# Designing a minibinder for a mannitol-specific enzyme IIA

The target is the mannitol-specific phosphotransferase enzyme IIA component from Micrococcales, a member of the phosphate relay that bacteria use to import sugars. Its binding site combines helices and loops, with hydrophobic side chains lying beside polar and charged ones.

Target sequence, possibly one domain of the protein: MSAENTAADSTAADTSSEILQPTNVIARGTATSRDEAIREAGQLLVASGAVRADYIDSMFEREASVSTYMGNYLAIPHGTNKAKESILRSSLSIVRYPEPIDWNGKPVRFAVGIAGLNNEHLQILSKIAVVFSDEDEVQRLLDAGSSEEMFTLLEEVNEP

Starting binder, 74 residues: QNAKEELLEKFKEFLKRLMSGDIPDIEEVKGPVREIREIIEKADEDDEELKRYRMYYRLLLQYLEDKEEEREEQ

Structure prediction before any mutation:
């Protein structure tokens, strides 16, 4: 356990075990292409300690097989099944883009990076689909003024 | 009720099982996906009734792809 965990325990409400952490919610991503967005979402999973860096390579591989575009401005980049040993814990990252990214001809404003351990993968996907299937919620996420506001709108993904 | 409505109700019941945390194996997913495919894929992208079902349909396609990769690796 590093100094990072010690500092977090002493200063704020402990959300370190949640699948979506506030630091993994980015209100203004910098990517302008599909591959850049996949890397940006994946790097958040690496930086938070949820996956090893080679997981990002598998995220590119997975997108190439069947695109992870979901509709309603959403893409859900995640790794291949053979990268499961690179997942250290279940986690999400969410990056909003100020302009739509061209995702194989479809508009993406949200890249949601996903790492799921064991049987949690489909449940995590389901929670994201609940939020993004509701156009009013998508509009609230588009209109959010900060990453904190986005995180508040997405808190239900952390519910059991 | 027409056949479309019956298929949508059946798909809705399957989704309730999924959302309760009951993770189906791949063979249990293929039937519901096959049954709803033409309804979802032929509908206008703007069809309000089907938008939420389309998201879940695409989610199940992701699940099938992920599970097929697992089989091929073995």
């Amino acid at each position: 356990m590093s100094a990072e965990n010690t500092a977090a325990d002493s200063t704020a409400a402990d959300t370190s075990s949640e699948i979506l952490q506030p630091t993994n919610v980015i209100a203004r991503g910098t990517a302008t292409s599909r591959d850049e967005a996949i890397r940006e979402a994946g790097q958040l999973l690496v930086a938070s300690g949820a996956v090893r860096a080679d997981y990002i390579d598998s995220m590119f591989e997975r997108e190439a097989s069947v695109s992870t575009y979901m509709g309603n401005y959403l893409a859900i980049p995640h790794g291949t099944n053979k990268a499961k040993e690179s997942i250290l814990r279940s986690s999400l990252s969410i990056v909003r883009y100020p302009e739509p990214i061209d995702w194989n001809g479809k508009p993406v404003r949200f890249a949601v990076g996903i790492a799921g351990l064991n049987n949690e993968h489909l449940q995590i996907l389901s929670k994201i689909a609940v939020v993004f299937s509701d156009e009013d919620e998508v509009q609230r996420l588009l209109d959010a003024g900060s990453s904190e506001e986005m995180f508040t709108l997405l808190e239900e993904v952390n519910e059991p | 009720q027409n056949a479309k409505e019956e298929l949508l109700e059946k798909f809705k019941e399957f989704l309730k099982r999924l959302m309760s945390g009951d993770i189906p194996d791949i063979e249990e997913v293929k039937g519901p996906v096959r049954e709803i495919r033409e309804i979802i894929e032929k509908a206008d992208e703007d069809d309000e009734e089907l938008k939420r079902y389309r998201m879940y349909y695409r989610l199940l396609l992701q699940y099938l792809e992920d599970k097929e990769e697992e089989r091929e690796e073995q």

The structures here are models, and every effect on binding is a prediction drawn from them rather than a measurement.

The binder lays its third helix across the site, from the target's Glu135 at one end to its Asn81 and Lys82 at the other. Helix 1 and the loop after it sit alongside. Each variant is made from the best design so far, called the baseline, and is compared with it.

## Helix 3 and the neighboring loop

For the Leu18His, Gln62Leu and Tyr63Ser variant, we'd expect binding to be far weaker than the baseline's. The binder's Gln62 hydrogen-bonds to the target's Arg62 and the backbone of its Ser67. Leucine cannot do this, although it touches the target's Val66, Ile76 and His78. His18 in helix 1 still meets the target's Leu122, but Ser63 hardly reaches it, and the binder's Leu59 loses it too. Both polar and hydrophobic losses probably contribute.

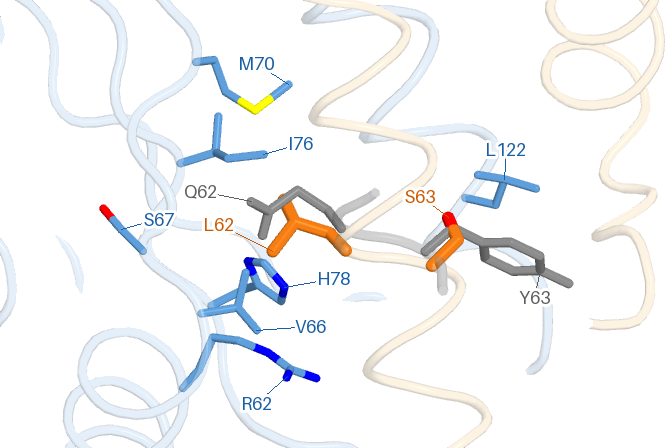
Gln62Leu and Tyr63Ser near target Arg62, Ser67 and Leu122, with old side chains gray, new ones orange and target residues blue. Only one of the repeated predictions is pictured each time, with dashes for its possible hydrogen bonds; the text goes by what most predictions agree on, which may be fewer bonds.

With Gly21Thr, Pro24Ile and Arg58Val, binding is predicted to weaken sharply. The binder's loop gains contacts: Thr21 forms a backbone hydrogen bond with the target's Gln123, and Ile24 rests against its Leu122. In helix 3, however, Val58 loses arginine's hydrogen bond to the backbone of target Met70. Replacing glycine and proline may also disturb the loop's shape, so the cost cannot be assigned to one change.

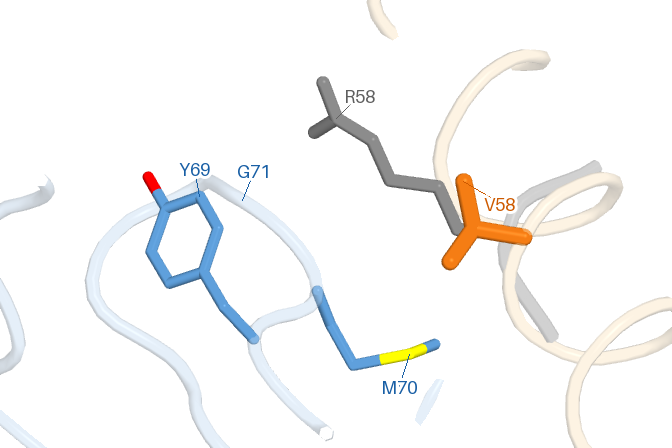
Arg58Val beside target Tyr69, Met70 and Gly71.

After Arg52Leu, Met55Ser and Glu73Pro, the modeled binder holds the target far more loosely than the baseline does. The binder's Met55 fills a pocket lined by target Met70, Asn72, Leu74, Ala129, Phe132 and Ser133, whereas serine reaches only Ser133. Leu52 picks up the target's Val130, but Pro73, at the helix tip, gives up the hydrogen bond to its Lys82 backbone. The vacated pocket is a likely cause, though it is not tested alone.

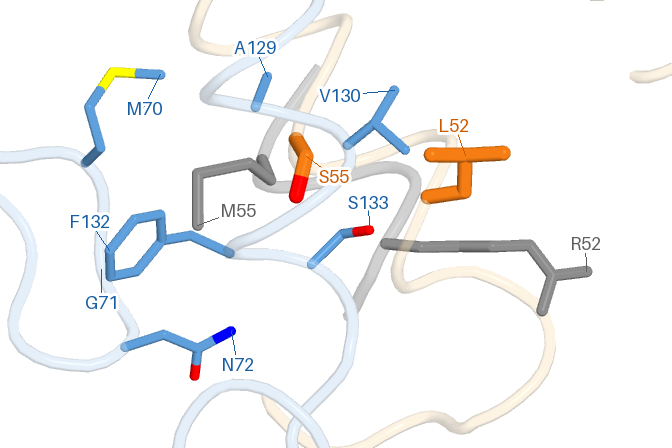
Met55Ser and Arg52Leu near target Met70, Val130, Phe132 and Ser133.

## Helix 1 and the hydrophobic patch

For the Leu15Ile variant, we'd expect stronger binding than the baseline's. Leucine at this helix 1 position has no consistent contact with the target. Isoleucine just grazes the target's Val130, while the binder's Ile23 loses contact with target Gln123. These contacts do not explain the gain, which may come from how the branched side chain settles among the binder's helices. Ile15 joins the baseline.

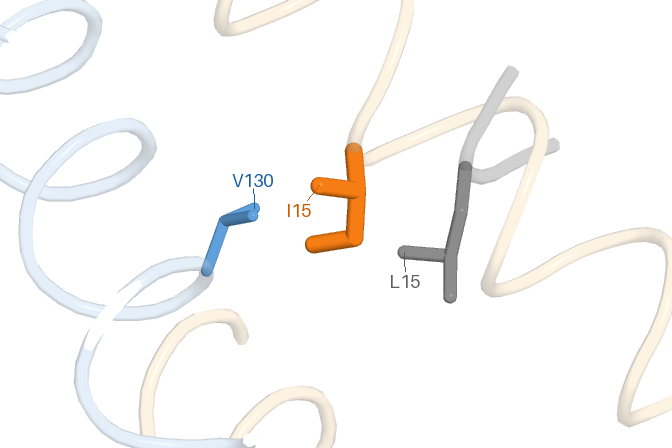
Leu15Ile beside target Val130.

With Leu18Ala, Gln62Glu and Tyr63Arg, predicted binding falls steeply. The model cannot place this binder reliably, so there are no new contacts to read. Alanine shortens a side chain near the target's Leu122, glutamate removes the donor group of the binder's Gln62, and arginine puts a charge where tyrosine covered Leu122. Any of these might contribute.

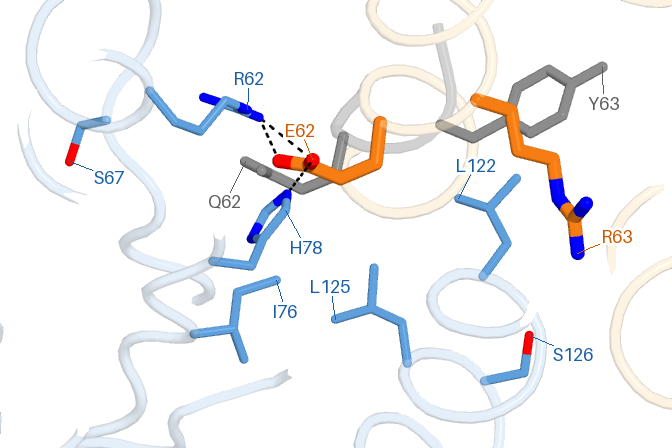
Gln62Glu and Tyr63Arg near target Arg62, Ser67 and Leu122.

After Met19Gln, Arg52Tyr and Tyr56Phe, the binder is predicted to hold on about as tightly as the baseline. The binder's Met19 lies against target Ser126, Lys127 and Val130, while glutamine only brushes this surface. Tyr52 loses arginine's hydrogen bond to target Ser133. Phe56 keeps target Val130 and trades Ser133 for Ala129, and the binder's Pro24 gains target Leu122. The changes may be individually mild or may offset one another, and none is kept.

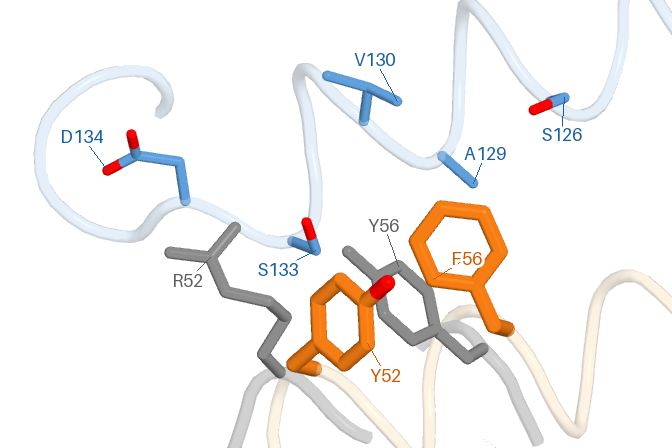
Tyr56Phe and Arg52Tyr near target Ala129, Val130 and Ser133.

For the Met55Phe variant, we'd expect binding to be weaker than the baseline's. Phenylalanine touches the same pocket residues as methionine, but nearby the binder's Tyr56 loses target Val130 and its Leu59 loses target Ser126. Although other contacts appear, the rigid ring probably shifts the helix where flexible methionine adapts to the pocket. A hydrophobic side chain must also have a suitable shape.

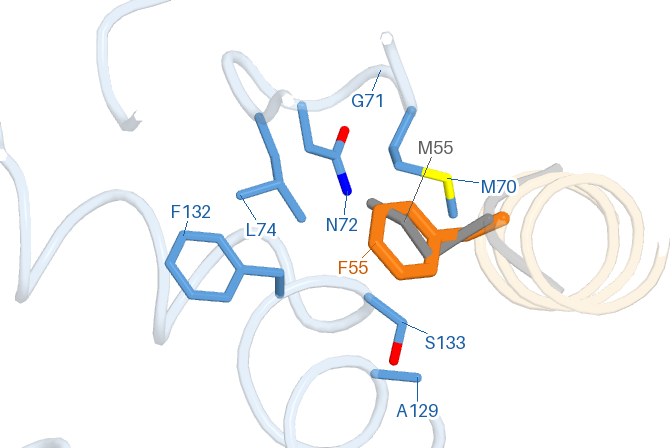
Met55Phe among target Met70, Leu74, Ala129 and Phe132.

## The polar side of the site

With Gln62Ala, binding is predicted to weaken. Alanine is too short to do more than graze the target's Arg62 and Met70, and it cannot hydrogen-bond to Arg62 or the Ser67 backbone. The binder's Glu65 forms a salt bridge with that arginine, apparently without making up the loss. This single change shows that the glutamine side chain matters in the model.

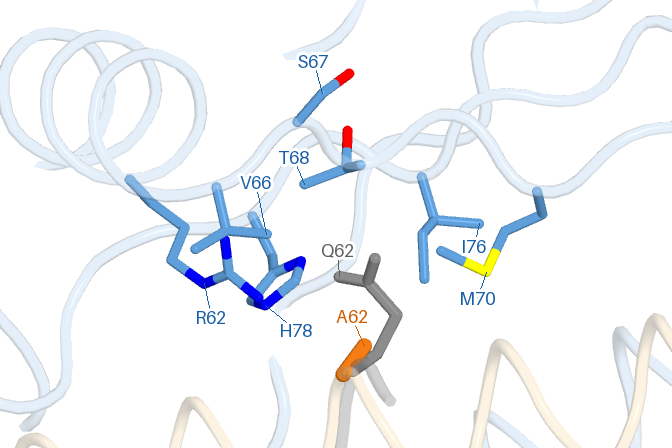
Gln62Ala near target Arg62, Ser67, Thr68 and Met70.

After Asp66Glu, the computed hold on the target is looser than the baseline's. The binder's Asp66 forms a salt bridge with target Arg62 and hydrogen bonds with target His78 and His121. Glutamate keeps His121 and a backbone hydrogen bond with target Asn81, but loses Arg62 and His78. The binder's Gln62 also loses its bond to the arginine, which now pairs with binder Glu69. The charge is unchanged, so one extra methylene seems enough to misalign this network.

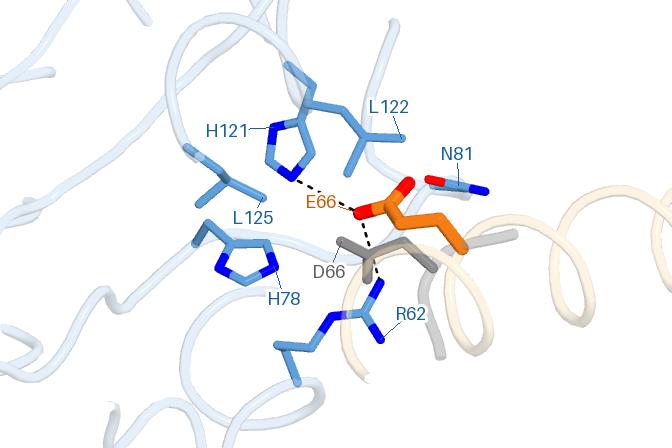
Asp66Glu near target Arg62, His78, Asn81 and His121.

For the Tyr56Ile, Glu65Lys and Glu69Arg variant, we'd expect weaker binding than the baseline's. Ile56 touches target Ala129 instead of Val130 and Ser133. Lys65 loses glutamate's contacts with the target's Arg62 and Ser65, and Arg69 bonds to that serine instead of the target's Asn81 backbone. The binder's Asp66 also loses its bond to target His121. Added positive charge near the target's arginine may be unfavorable, though the change at binder position 56 could share the cost.

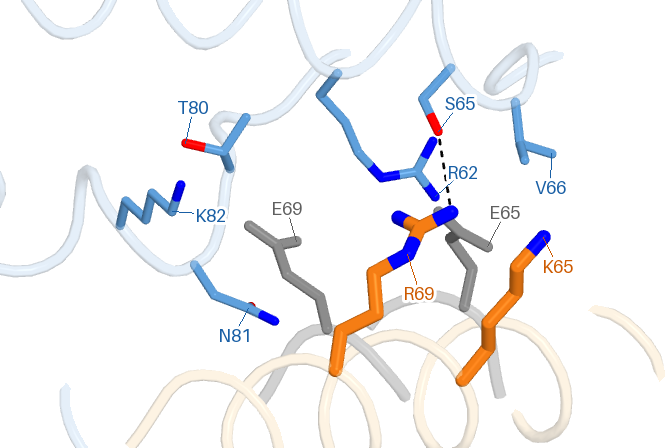
Glu69Arg and Glu65Lys near target Arg62, Ser65 and Asn81.

With Glu70Phe, modeled binding weakens. The binder's Glu70 lies at the rim, only lightly touching target Asn81 and Asn119, and phenylalanine finds no lasting partner. Binder Asp66 loses its backbone hydrogen bond with target Asn81, and binder Glu69 loses target Thr80. The ring probably unsettles this polar edge without burying any useful surface.

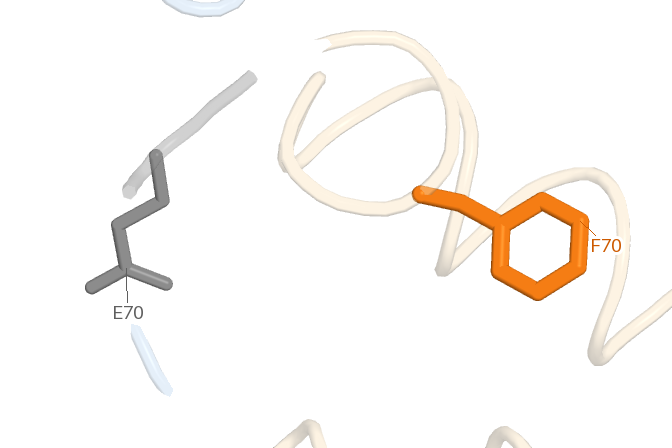
Glu70Phe, with the old binder laid onto the new pose and no target residue close enough to be drawn.

After Gln62Glu, this time alone, the binder is expected to grip more loosely than the baseline. Glutamate forms a salt bridge with the target's Arg62 and touches its Leu125, but loses the hydrogen bond to its Ser67 backbone. Glutamine can both donate and accept hydrogen bonds, whereas charged glutamate only accepts them and costs more to bury. That difference would also fit the leucine and alanine variants, which lack the amide too.

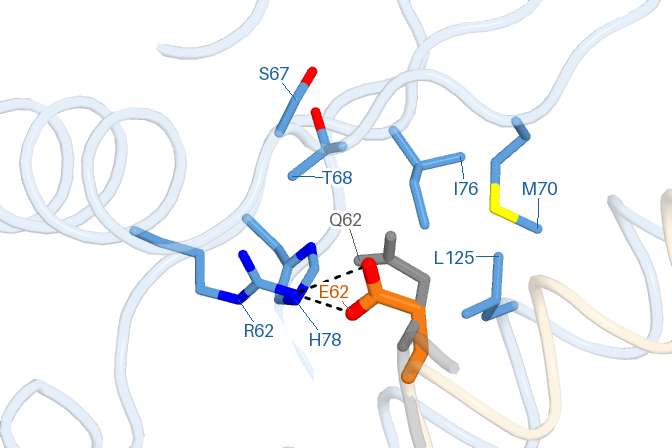
Gln62Glu near target Arg62, Ser67 and Leu125.

## Along the target's helical face

For the Ile23Val, Leu59Asp and Glu73Ile variant, we'd expect binding far below the baseline's. No dependable pose emerges. In the baseline, Ile23 touches target Leu122, Glu73 skims the loop around target Lys82, and Leu59 nestles against target Leu125, Ser126 and Ala129. Burying aspartate on that largely hydrophobic surface is the most plausible problem, although it is not isolated.

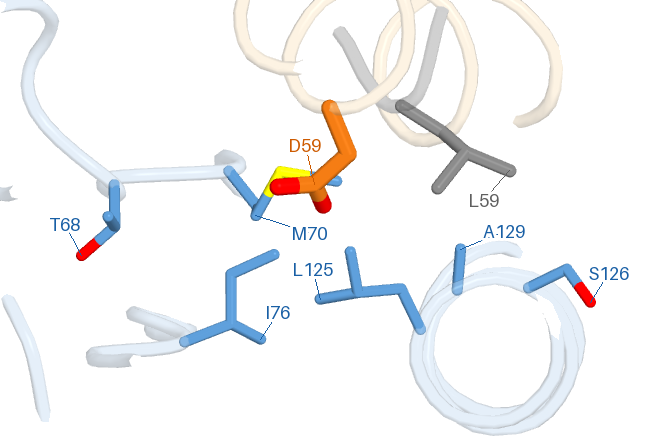
Leu59Asp, laid onto the earlier design's pose, near target Leu125, Ser126 and Ala129.

With Leu18Gln, Lys51Asn and Arg52Phe, binding is predicted to weaken greatly. Gln18 makes the same faint contacts as leucine. Asn51 reduces a salt bridge with target Glu135 to a hydrogen bond, and Phe52 touches target Ser133 without bonding to it. The binder's Tyr56 and Leu59 also lose target Val130 and Ala129, respectively. The lost charge pair may matter, as may a polar residue's effect on the packing of helix 1.

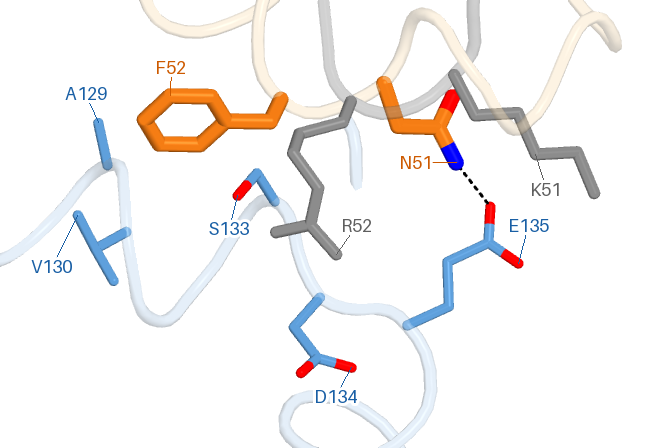
Arg52Phe and Lys51Asn near target Ser133 and Glu135.

After Ile23Ser, the predicted grip is about as tight as the baseline's. Isoleucine in the binder's loop leans on target Leu122, and serine loses that contact with no other shift at the interface. The contact therefore appears to add little, which also makes Ile23Val an unlikely main cause of the earlier steep drop. The baseline keeps Ile23.

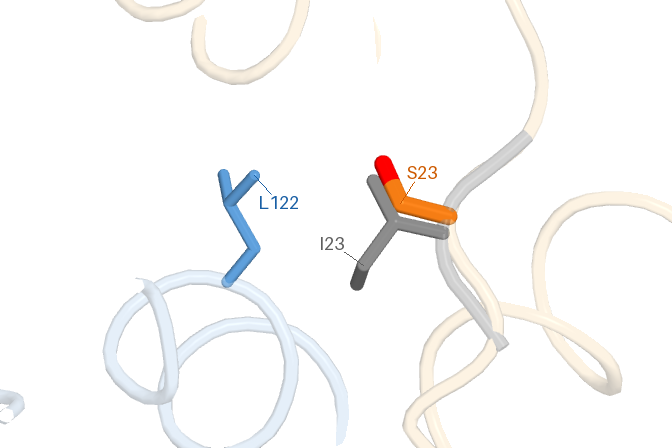
Ile23Ser beside target Leu122.

For the Ile15Leu, Arg52Asn and Tyr63Leu variant, we'd expect weaker binding than the baseline's. The restored Leu15 now touches target Ser126. Asn52 loses the hydrogen bond to target Ser133, Leu63 hardly reaches target Leu122, and the binder's Tyr56 and Leu59 again slip from target Val130 and Ala129. Undoing Leu15Ile may account for part of the decline, but the shares cannot be separated.

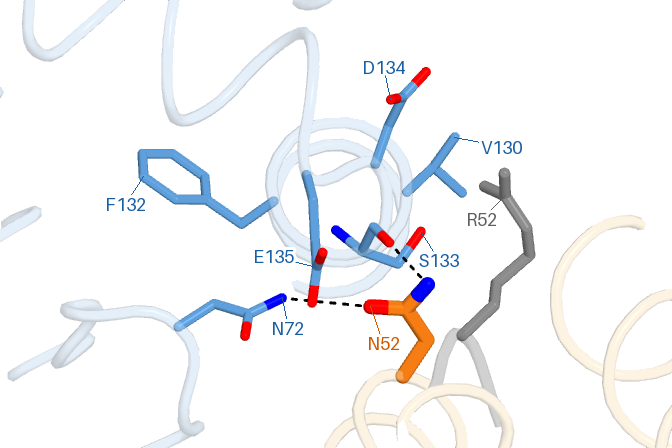
Arg52Asn near target Val130, Ser133 and Glu135.

## Helix 3 against the target's loops

With Arg52Glu, Arg58Lys and Asp66Lys, predicted binding drops sharply, and the model finds no trustworthy placement. In the baseline, these binder positions bond to the target's Ser133, its Met70 backbone and its Arg62 and histidines, respectively. Lysine in place of Asp66 would bring a positive charge toward the target's arginine. Since even glutamate is disfavored there, this reversal is a strong suspect.

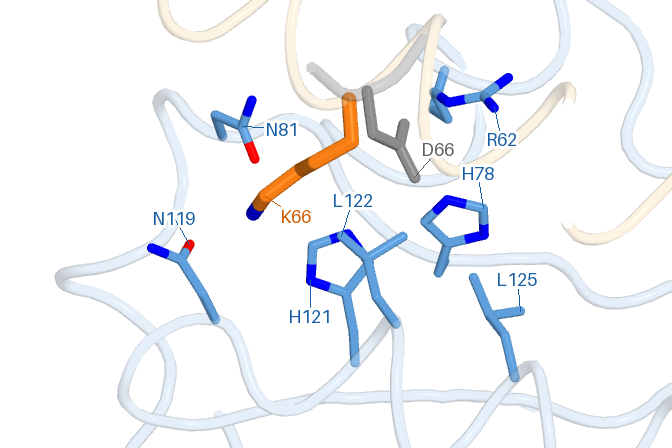
Asp66Lys, laid onto the earlier design's pose, near target Arg62, His78 and His121.

After Arg58Val alone, the binder is predicted to hold on more loosely than the baseline. Valine still touches the target's Met70 but cannot hydrogen-bond to its backbone, and no other contact changes. Arginine's long reach and donor groups evidently suit this loop. The same loss probably contributed when Arg58Val accompanied Gly21Thr and Pro24Ile.

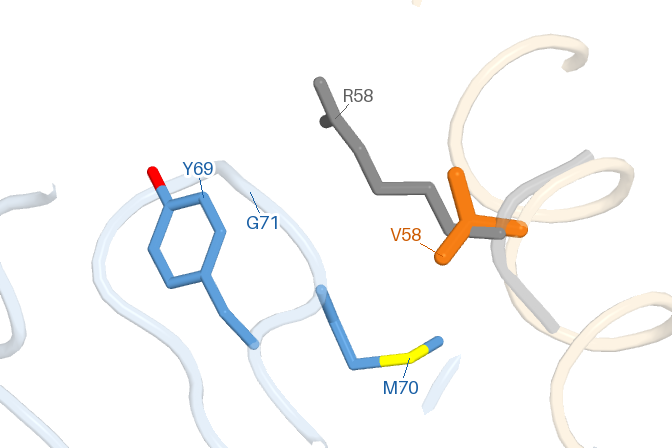
Arg58Val on its own, beside target Tyr69, Met70 and Gly71.

For the Tyr63Val, Glu65Tyr and Glu69Ile variant, we'd expect binding to be stronger than the baseline's. Val63 maintains contact with target Leu122. Tyr65 keeps the hydrogen bond to the target's Ser65 and spreads across that serine and the target's Arg62 and Val66. Ile69 gives up the bond to the target's Asn81 backbone. Elsewhere, binder Leu18 settles against target Ser126 and binder Glu70 bonds to target Asn119, while binder Tyr56 loses target Val130. Broader packing and less crowding of negative charge could both help, but no change earns the credit alone. All three are kept.

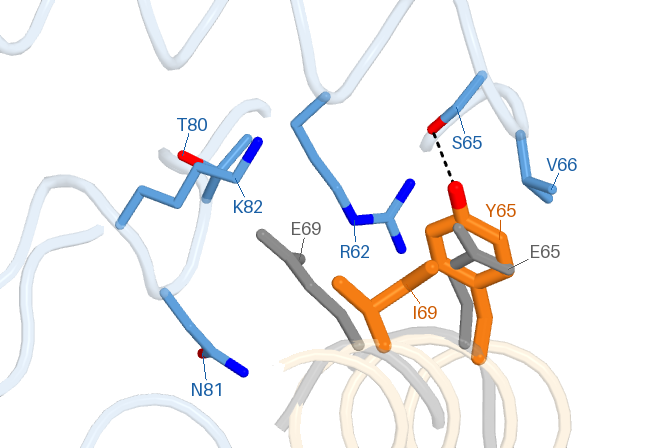
Glu65Tyr and Glu69Ile near target Arg62, Ser65, Val66 and Asn81.

## What the target wants from a binder

The best design carries Leu15Ile, Tyr63Val, Glu65Tyr and Glu69Ile. It is predicted to bind far more strongly than the starting design, and its interface is modeled with confidence.

Final sequence: QNAKEELLEKFKEFIKRLMSGDIPDIEEVKGPVREIREIIEKADEDDEELKRYRMYYRLLLQVLYDKEIEREEQ

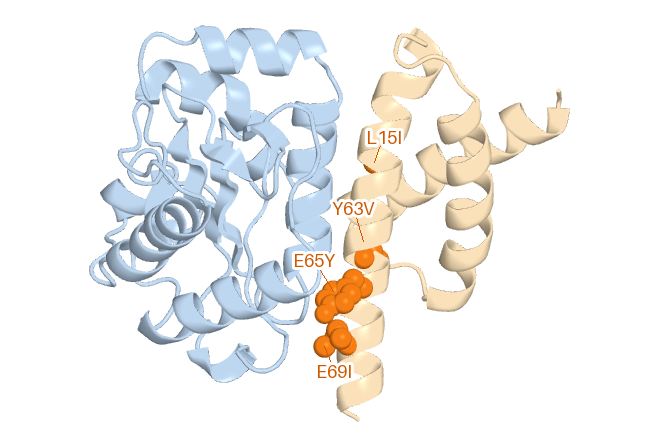
The final complex, with the target pale blue, the binder pale orange and side chains that differ from the start shown as orange spheres.

The predictions favor a third helix that pairs a fitted hydrophobic patch with precisely placed polar groups. Single changes support four binder positions most directly. Position 55 favors flexible methionine in the pocket by target Phe132, and position 58 favors arginine reaching the target's Met70 backbone. Position 62 favors glutamine bridging the target's Arg62 and Ser67 backbone, and position 66 favors a short aspartate meeting target Arg62, His78 and His121.

Combined changes suggest, less firmly, keeping the binder's Leu59 against target Leu125 and Ala129 and its Lys51 beside target Glu135. Binder Val63, Tyr65 and Ile69 are favored as a set. Away from the center, the binder does better in the models with isoleucine than leucine at 15 and with glutamate than phenylalanine at 70, while position 23 tolerates serine.

The predictions argue against shrinking or stiffening the binder's side chain at 55, burying a charge at 59, replacing the amide at 62, lengthening the acid at 66, or bringing positive charge near the target's Arg62.